Designing a minibinder for a SpoIIAA-like protein

How does a small helical protein grip a surface where oily side chains lie beside long, positively charged ones? Nonpolar groups gain from being shielded from water, while charges need water or a polar partner. This site, on a SpoIIAA-like protein from Reichenbachiellaceae, presents both.

Target sequence: MAGYSLINHKGKEILYVDYTGMGKDEILKVMDDATAYALELNRPMLRLSNMTDVFAVKEVVEKAKESGKTTNHLTIKRAAVGITGAKKVLFNAFNRFSGNNTRAFDSVDDAKDWLVI

Starting binder: QERFTEEEADQIVELLIALLDDEREAEAFRRAYRVLKRAKRLRRSGRRAQREAEDILREAFGDSEEETEFALDLLVNIVDRLEDQ

The two are predicted to dock like this:
Amino acid sequence: MAGYSLINHKGKEILYVDYTGMGKDEILKVMDDATAYALELNRPMLRLSNMTDVFAVKEVVEKAKESGKTTNHLTIKRAAVGITGAKKVLFNAFNRFSGNNTRAFDSVDDAKDWLVI
Amino acid sequence: QERFTEEEADQIVELLIALLDDEREAEAFRRAYRVLKRAKRLRRSGRRAQREAEDILREAFGDSEEETEFALDLLVNIVDRLEDQ
């Protein structure tokens, strides 16, 4: 499984990346692959990341910042799920200091609904 | 509200610093965090500690009051979640 896919929700395309339960090395590879795919598509996109059971480590945070910088011009809106506990503090800071406006939701369905508004 | 051990809070702050491109900003973040953490551990006035932390952050973030306030709120939030023991 590639860890990412294009899904359709209410007539709008969402680039969905599912990191659920992945360790550091797998996350870094999927993030790189999804970033390359977004750049290849080269069109405005809605984005959703599933971070369930993922723990932040420095390398992942740094790559996410770099990926955001390289693809921000293509990103209409970005949502995430699985942001709980300490990850919420990191997540809010990441949004502010990286210039990414990713919004957290309790479920994939809530995130999809917000993305298409 | 989730509580952090000191080790967990320290790690969160270091991850936040990784988001900053400027070493002056990173050092200010560390210094402000230490001021707030020390005040909580010593049960000193939170208001005085917050003013000191704010001054440190403002110096690094220049004229941006908005960034200073956000950074301060972030650190206060982390410190407020520290376990008492």

Every structure and outcome here expresses how a predictive model sees the interface, and none is measured. Each variant is built from and compared with the reference, the best design so far.

1. Q: Binder F4 touches target A86, while binder F29 meets target F97 and A71 grazes it. What follows from F to L at position 4, F to Y at position 29 and A to S at position 71? A: The variant ranks far higher and becomes the reference. L4 and Y29 keep their partners, and S71 has no steady one. Binder L19 gains target F97, and binder L74 and N77 gain target V89, though binder D21 loses its salt bridge to target K69. Broader packing may explain the gain, but no single substitution can be credited.

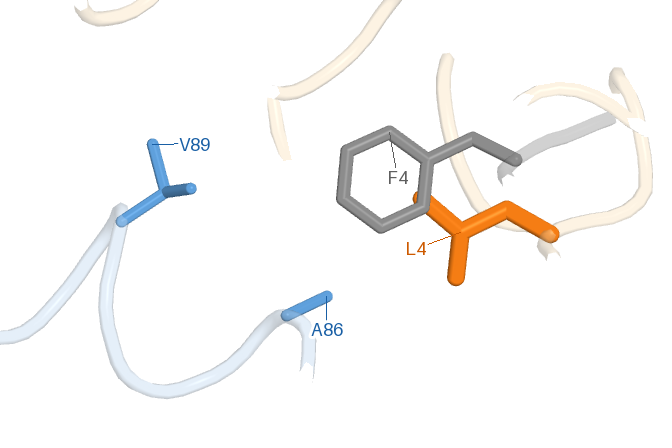
F to L at position 4 beside target A86 and V89, with the old side chain gray, the new one orange and target residues blue. The close-ups each come from a single predicted structure, whose polar contacts are dashed; the text counts only contacts that most of the models share.

2. Q: Binder L19 contacts target V61, A93, F94 and F97, and binder L20 also meets F97. What about L to V at position 19 with L to A at position 20? A: The calculation strongly disfavors this pair. The binder cannot be placed reliably, perhaps because shorter side chains leave the hydrophobic patch underfilled.

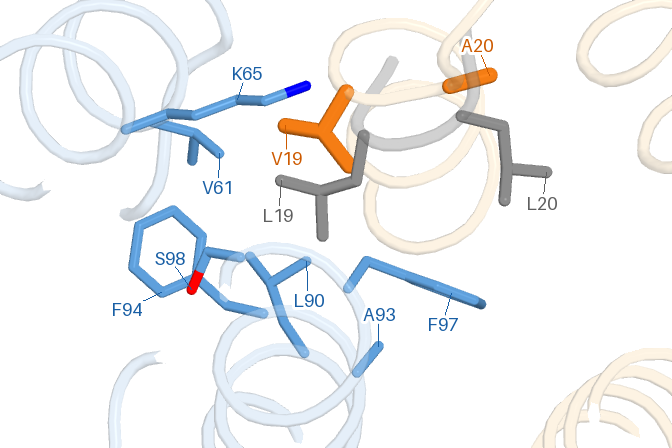
L to V at position 19 and L to A at position 20, near target V61, F94 and F97.

3. Q: Binder L19 covers that patch, while D63 lies in a loop without steady target contact. How does L to I at position 19 fare with D to G at position 63? A: It ranks higher, and both substitutions carry forward. I19 keeps leucine's contacts, including a backbone hydrogen bond to target K65. Binder A18 adds another to K65, and binder I12 reaches target L90. Isoleucine may offer the same bulk in a better shape, though glycine could also contribute.

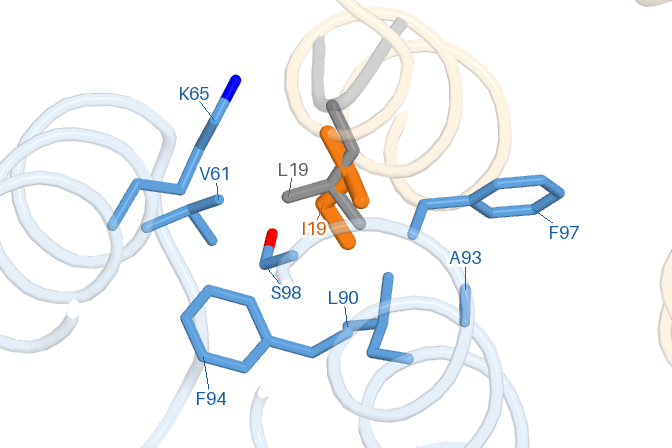
L to I at position 19, with target V61, K65, A93, F94 and F97.

4. Q: In the binder's fourth helix, F70 lies against target N92, A93, R96 and F97, and binder R81 against target G85 and A86. What do F to N at position 70 and R to S at position 81 do? A: The design ranks far lower. No dependable arrangement emerges, plausibly because small polar groups cannot cover the same surface.

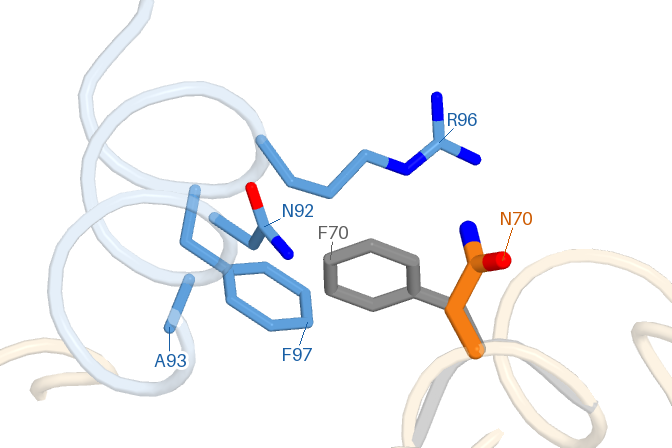
F to N at position 70, overlaid on the earlier pose, with target N92, A93, R96 and F97.

5. Q: Binder L4 touches target A86, and binder I12 touches target L90. How do L to F at position 4 and I to L at position 12 compare? A: They are disfavored. F4 keeps A86 and L12 meets target A86, V89 and L90, but binder N77 and R81 lose their contacts. The new side chains may nudge the fourth helix away.

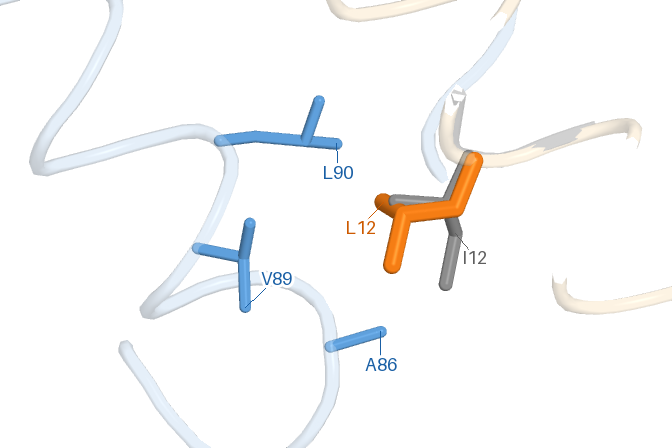
I to L at position 12, near target A86, V89 and L90.

6. Q: In the first helix, binder L15 nestles against target A56, V57, K58 and L90; elsewhere, binder S71 brushes target F97. What comes of L to K at position 15 and S to A at position 71? A: The variant ranks much lower. Its placement is uncertain, and a charge among mostly nonpolar neighbors, beside target K58, is a likely cause.

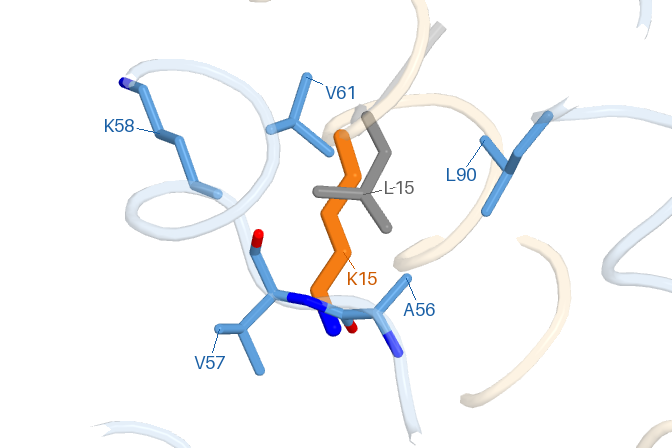
L to K at position 15, overlaid on the earlier pose, with target V57, K58 and L90.

7. Q: Binder L20 meets target F97, and binder R81 meets target G85 and A86. What about L to Y at position 20 with R to H at position 81? A: This is strongly disfavored. The model settles on no clear complex; tyrosine may crowd F97, or histidine may lack arginine's reach.

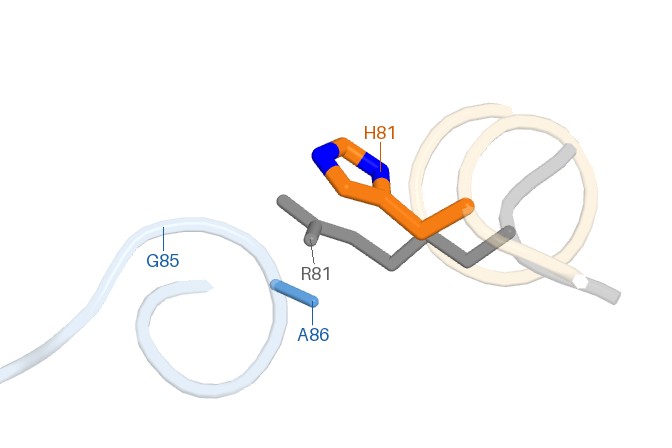
R to H at position 81, beside target G85 and A86.

8. Q: Binder F61 and F70 both touch target F97, with F70 also spanning target N92, A93 and R96. How do F to S at position 61 and F to E at position 70 fare? A: They rank far lower. No reliable pose remains, suggesting that any attraction between glutamate and R96 cannot replace the aromatic packing.

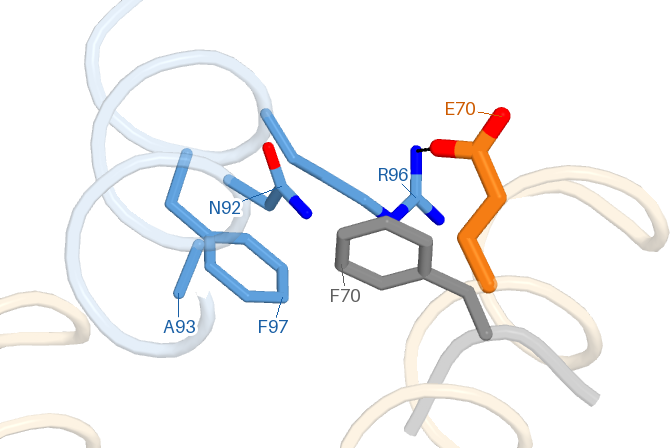
F to E at position 70, with target N92, A93, R96 and F97.

9. Q: Binder L20 rests on target F97, and binder I78 on target V89. What follows from L to Y at position 20 and I to G at position 78? A: The calculation heavily disfavors them. The binder's position is unresolved. Glycine removes a side chain and may loosen the helix, though tyrosine, shared with variant 7, is also suspect.

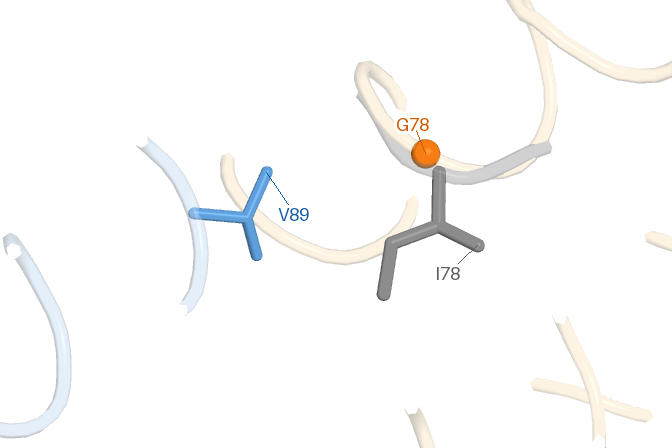
I to G at position 78, overlaid on the earlier pose, beside target V89.

10. Q: Binder L16 contacts target V89 and L90, and binder R81 contacts target G85 and A86. What do L to M at position 16 and R to L at position 81 bring? A: A much lower rank. M16 only skims target V89, L90 and A93, L81 keeps just A86, and binder I12, A18 and N77 each lose an interaction. Hydrophobicity apparently needs a matching shape.

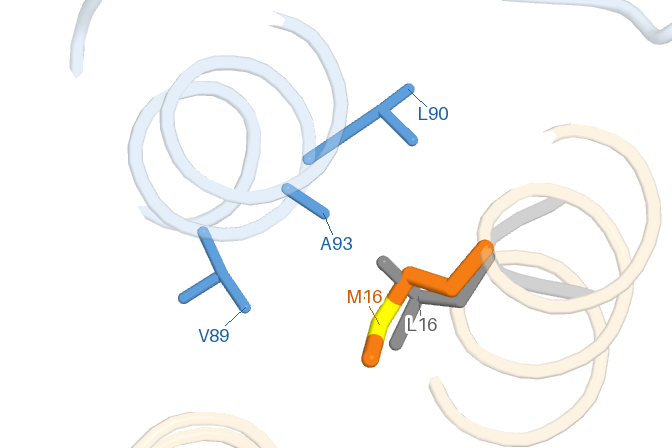
L to M at position 16, near target V89, L90 and A93.

11. Q: Binder A18 touches target K58 and hydrogen-bonds to K65; binder F61 and N77 meet target F97 and V89, respectively. What about A to E at position 18, F to I at position 61 and N to I at position 77? A: Together they rank far lower. Without a trustworthy complex, contacts cannot show which substitution is responsible.

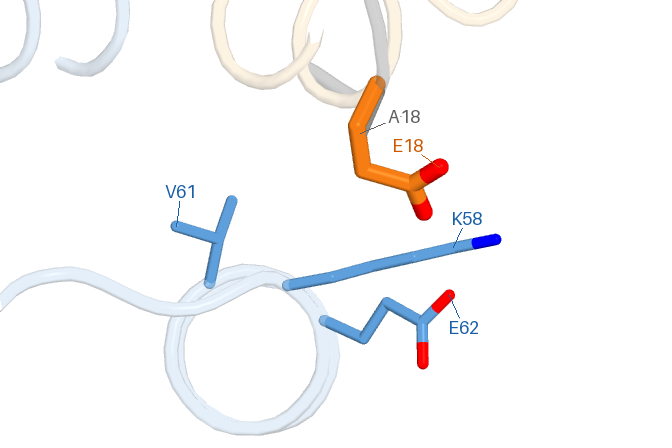
A to E at position 18, with target K58, V61 and E62.

12. Q: Binder L16 sits against target V89 and L90, and binder A18 against target K58. How do L to Y at position 16 and A to L at position 18 fare? A: They are strongly disfavored. The model finds no convincing fit, possibly because larger side chains hold the first helix off the target.

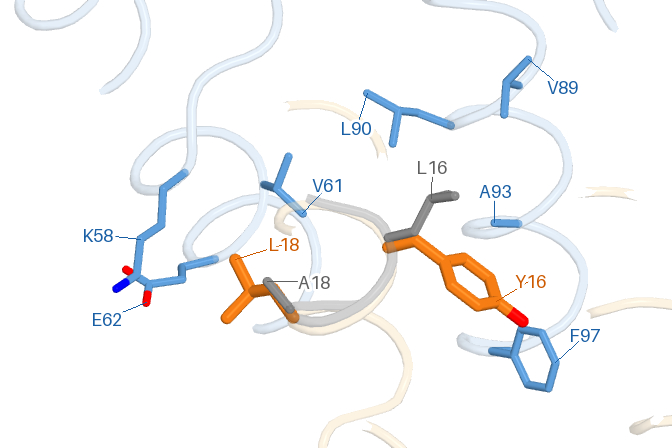
L to Y at position 16 and A to L at position 18, near target K58, V89 and L90.

13. Q: Binder L15 touches target A56, V57, K58 and L90, while the binder's loop residue R43 has no steady partner. What comes of L to V at position 15 with R to G at position 43? A: The variant ranks lower. V15 trades target A56 and K58 for V61, and G43 stays unengaged. Valine's shorter reach may matter, as may a looser loop.

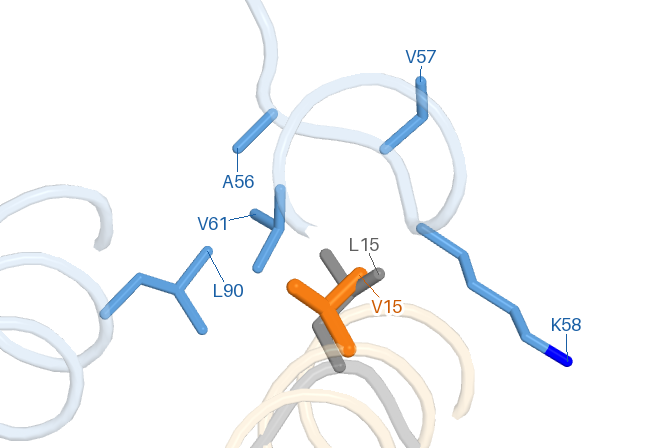
L to V at position 15, with target A56, V57, K58, V61 and L90.

14. Q: Binder I12 meets target L90, and binder E69 makes no lasting target contact. What about I to L at position 12 with E to D at position 69? A: The calculation favors this variant, which becomes the reference. L12 lightly brushes target A86, V89 and L90, D69 stays unengaged, and binder I19 gains L90. These small shifts do not clearly explain the gain. Since variant 5 also carries L12, either its F4 hurts or D69 helps here, or both.

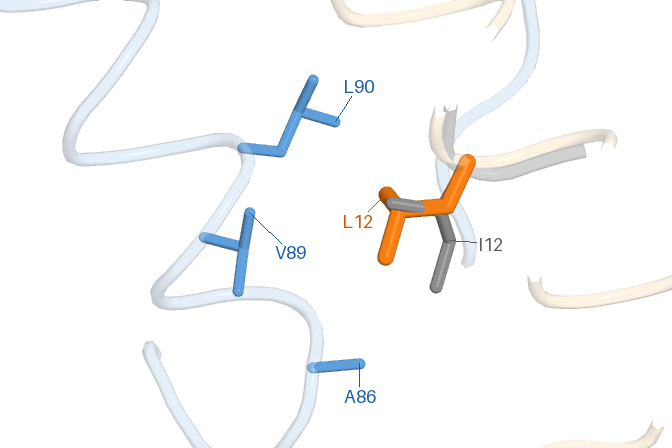
I to L at position 12, beside target A86, V89 and L90.

15. Q: Binder E2 touches target G85 and hydrogen-bonds to the A86 backbone, while binder L15 contacts target A56, V57, K58 and L90. What do E to T at position 2 and L to Y at position 15 do? A: The design ranks far lower. Y15 keeps leucine's partners and binder L12 gains L90, but T2 merely grazes G85, and binder I19 and R81 lose L90 and A86, respectively. The missing hydrogen bond or tyrosine's bulk could be responsible.

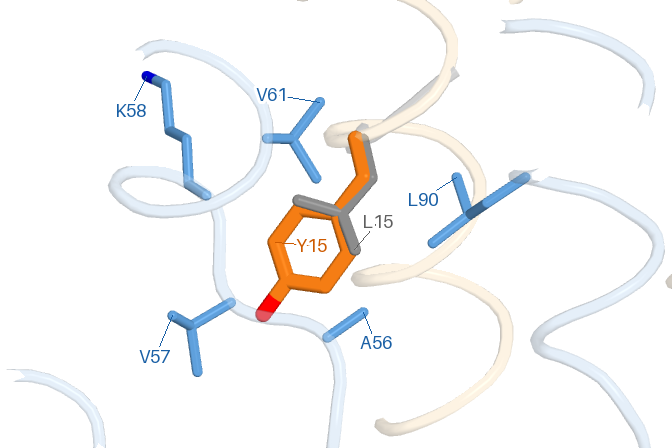
L to Y at position 15, near target A56, V57, K58 and L90.

16. Q: In the current reference, binder L15 has those same partners and R43 still has none. How do L to V at position 15 and R to G at position 43 fare in this background? A: They are again disfavored. V15 holds target V57, K58, V61 and L90 but misses A56. Binder L12 gains L90 and binder A18 gains K58, while binder I19 loses L90. Losing A56 both times suggests that valine is too short.

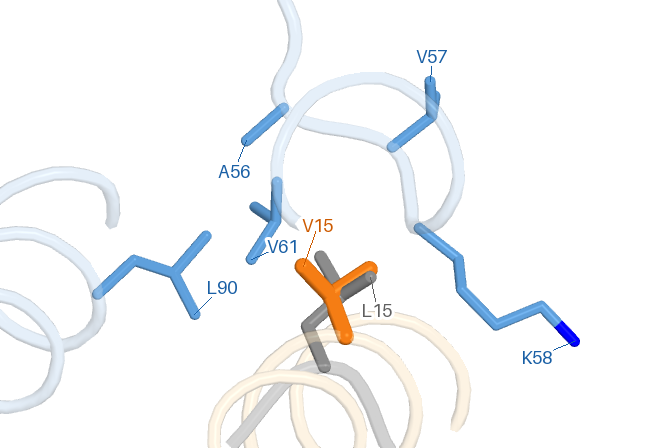
L to V at position 15, beside target A56, V57, K58, V61 and L90.

17. Q: Binder I19 lies among target V61, L90, A93, F94 and F97, and binder R81 touches target A86. What follows from I to D at position 19 and R to Q at position 81? A: The variant ranks much lower. No credible docking remains, probably because burying a carboxylate in this patch is costly, though glutamine may contribute.

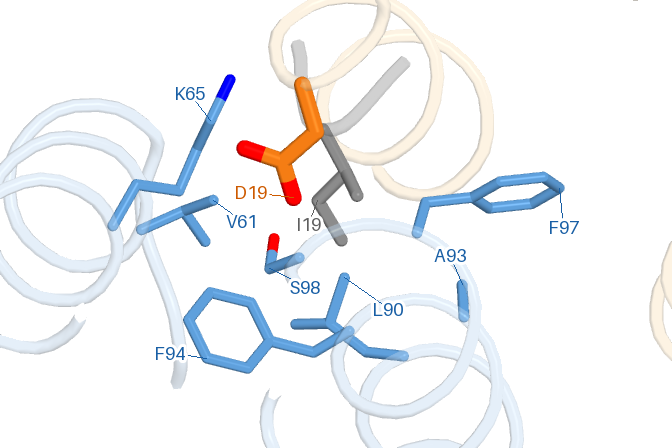
I to D at position 19, overlaid on the earlier pose, with target V61, L90, F94 and F97.

The best design is variant 14, which also inherits the substitutions of variants 1 and 3. It ranks far above the start, with a confidently predicted interface.

Final binder: QERLTEEEADQLVELLIAILDDEREAEAYRRAYRVLKRAKRLRRSGRRAQREAEDILREAFGGSEEETDFSLDLLVNIVDRLEDQ

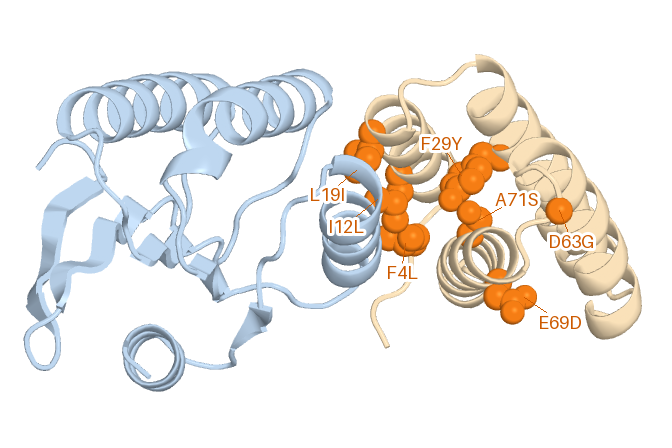
The final complex, with the target pale blue, the binder pale orange and side chains that differ from the start as orange spheres.

What does this target want? The predictions favor aliphatic side chains along the binder's first helix: leucine at 15, 16 and 20 and isoleucine at 19, together covering target V57, V61, V89, L90, F94 and F97. On the fourth helix, they favor aromatic F70 against target A93, R96 and F97, with binder L74 and I78 over target V89. Around this core, binder E2 hydrogen-bonds to the target A86 backbone, binder D21 pairs with target K65, and binder E66 and E67 pair with target R96.

The predictions disfavor variants with charges at binder positions 15, 19 or 70, shrunken core side chains, or extra bulk at 15, 16, 18 or 20. Every variant replacing binder R81 also ranks far lower. Because substitutions always come in groups, each of these preferences remains an inference.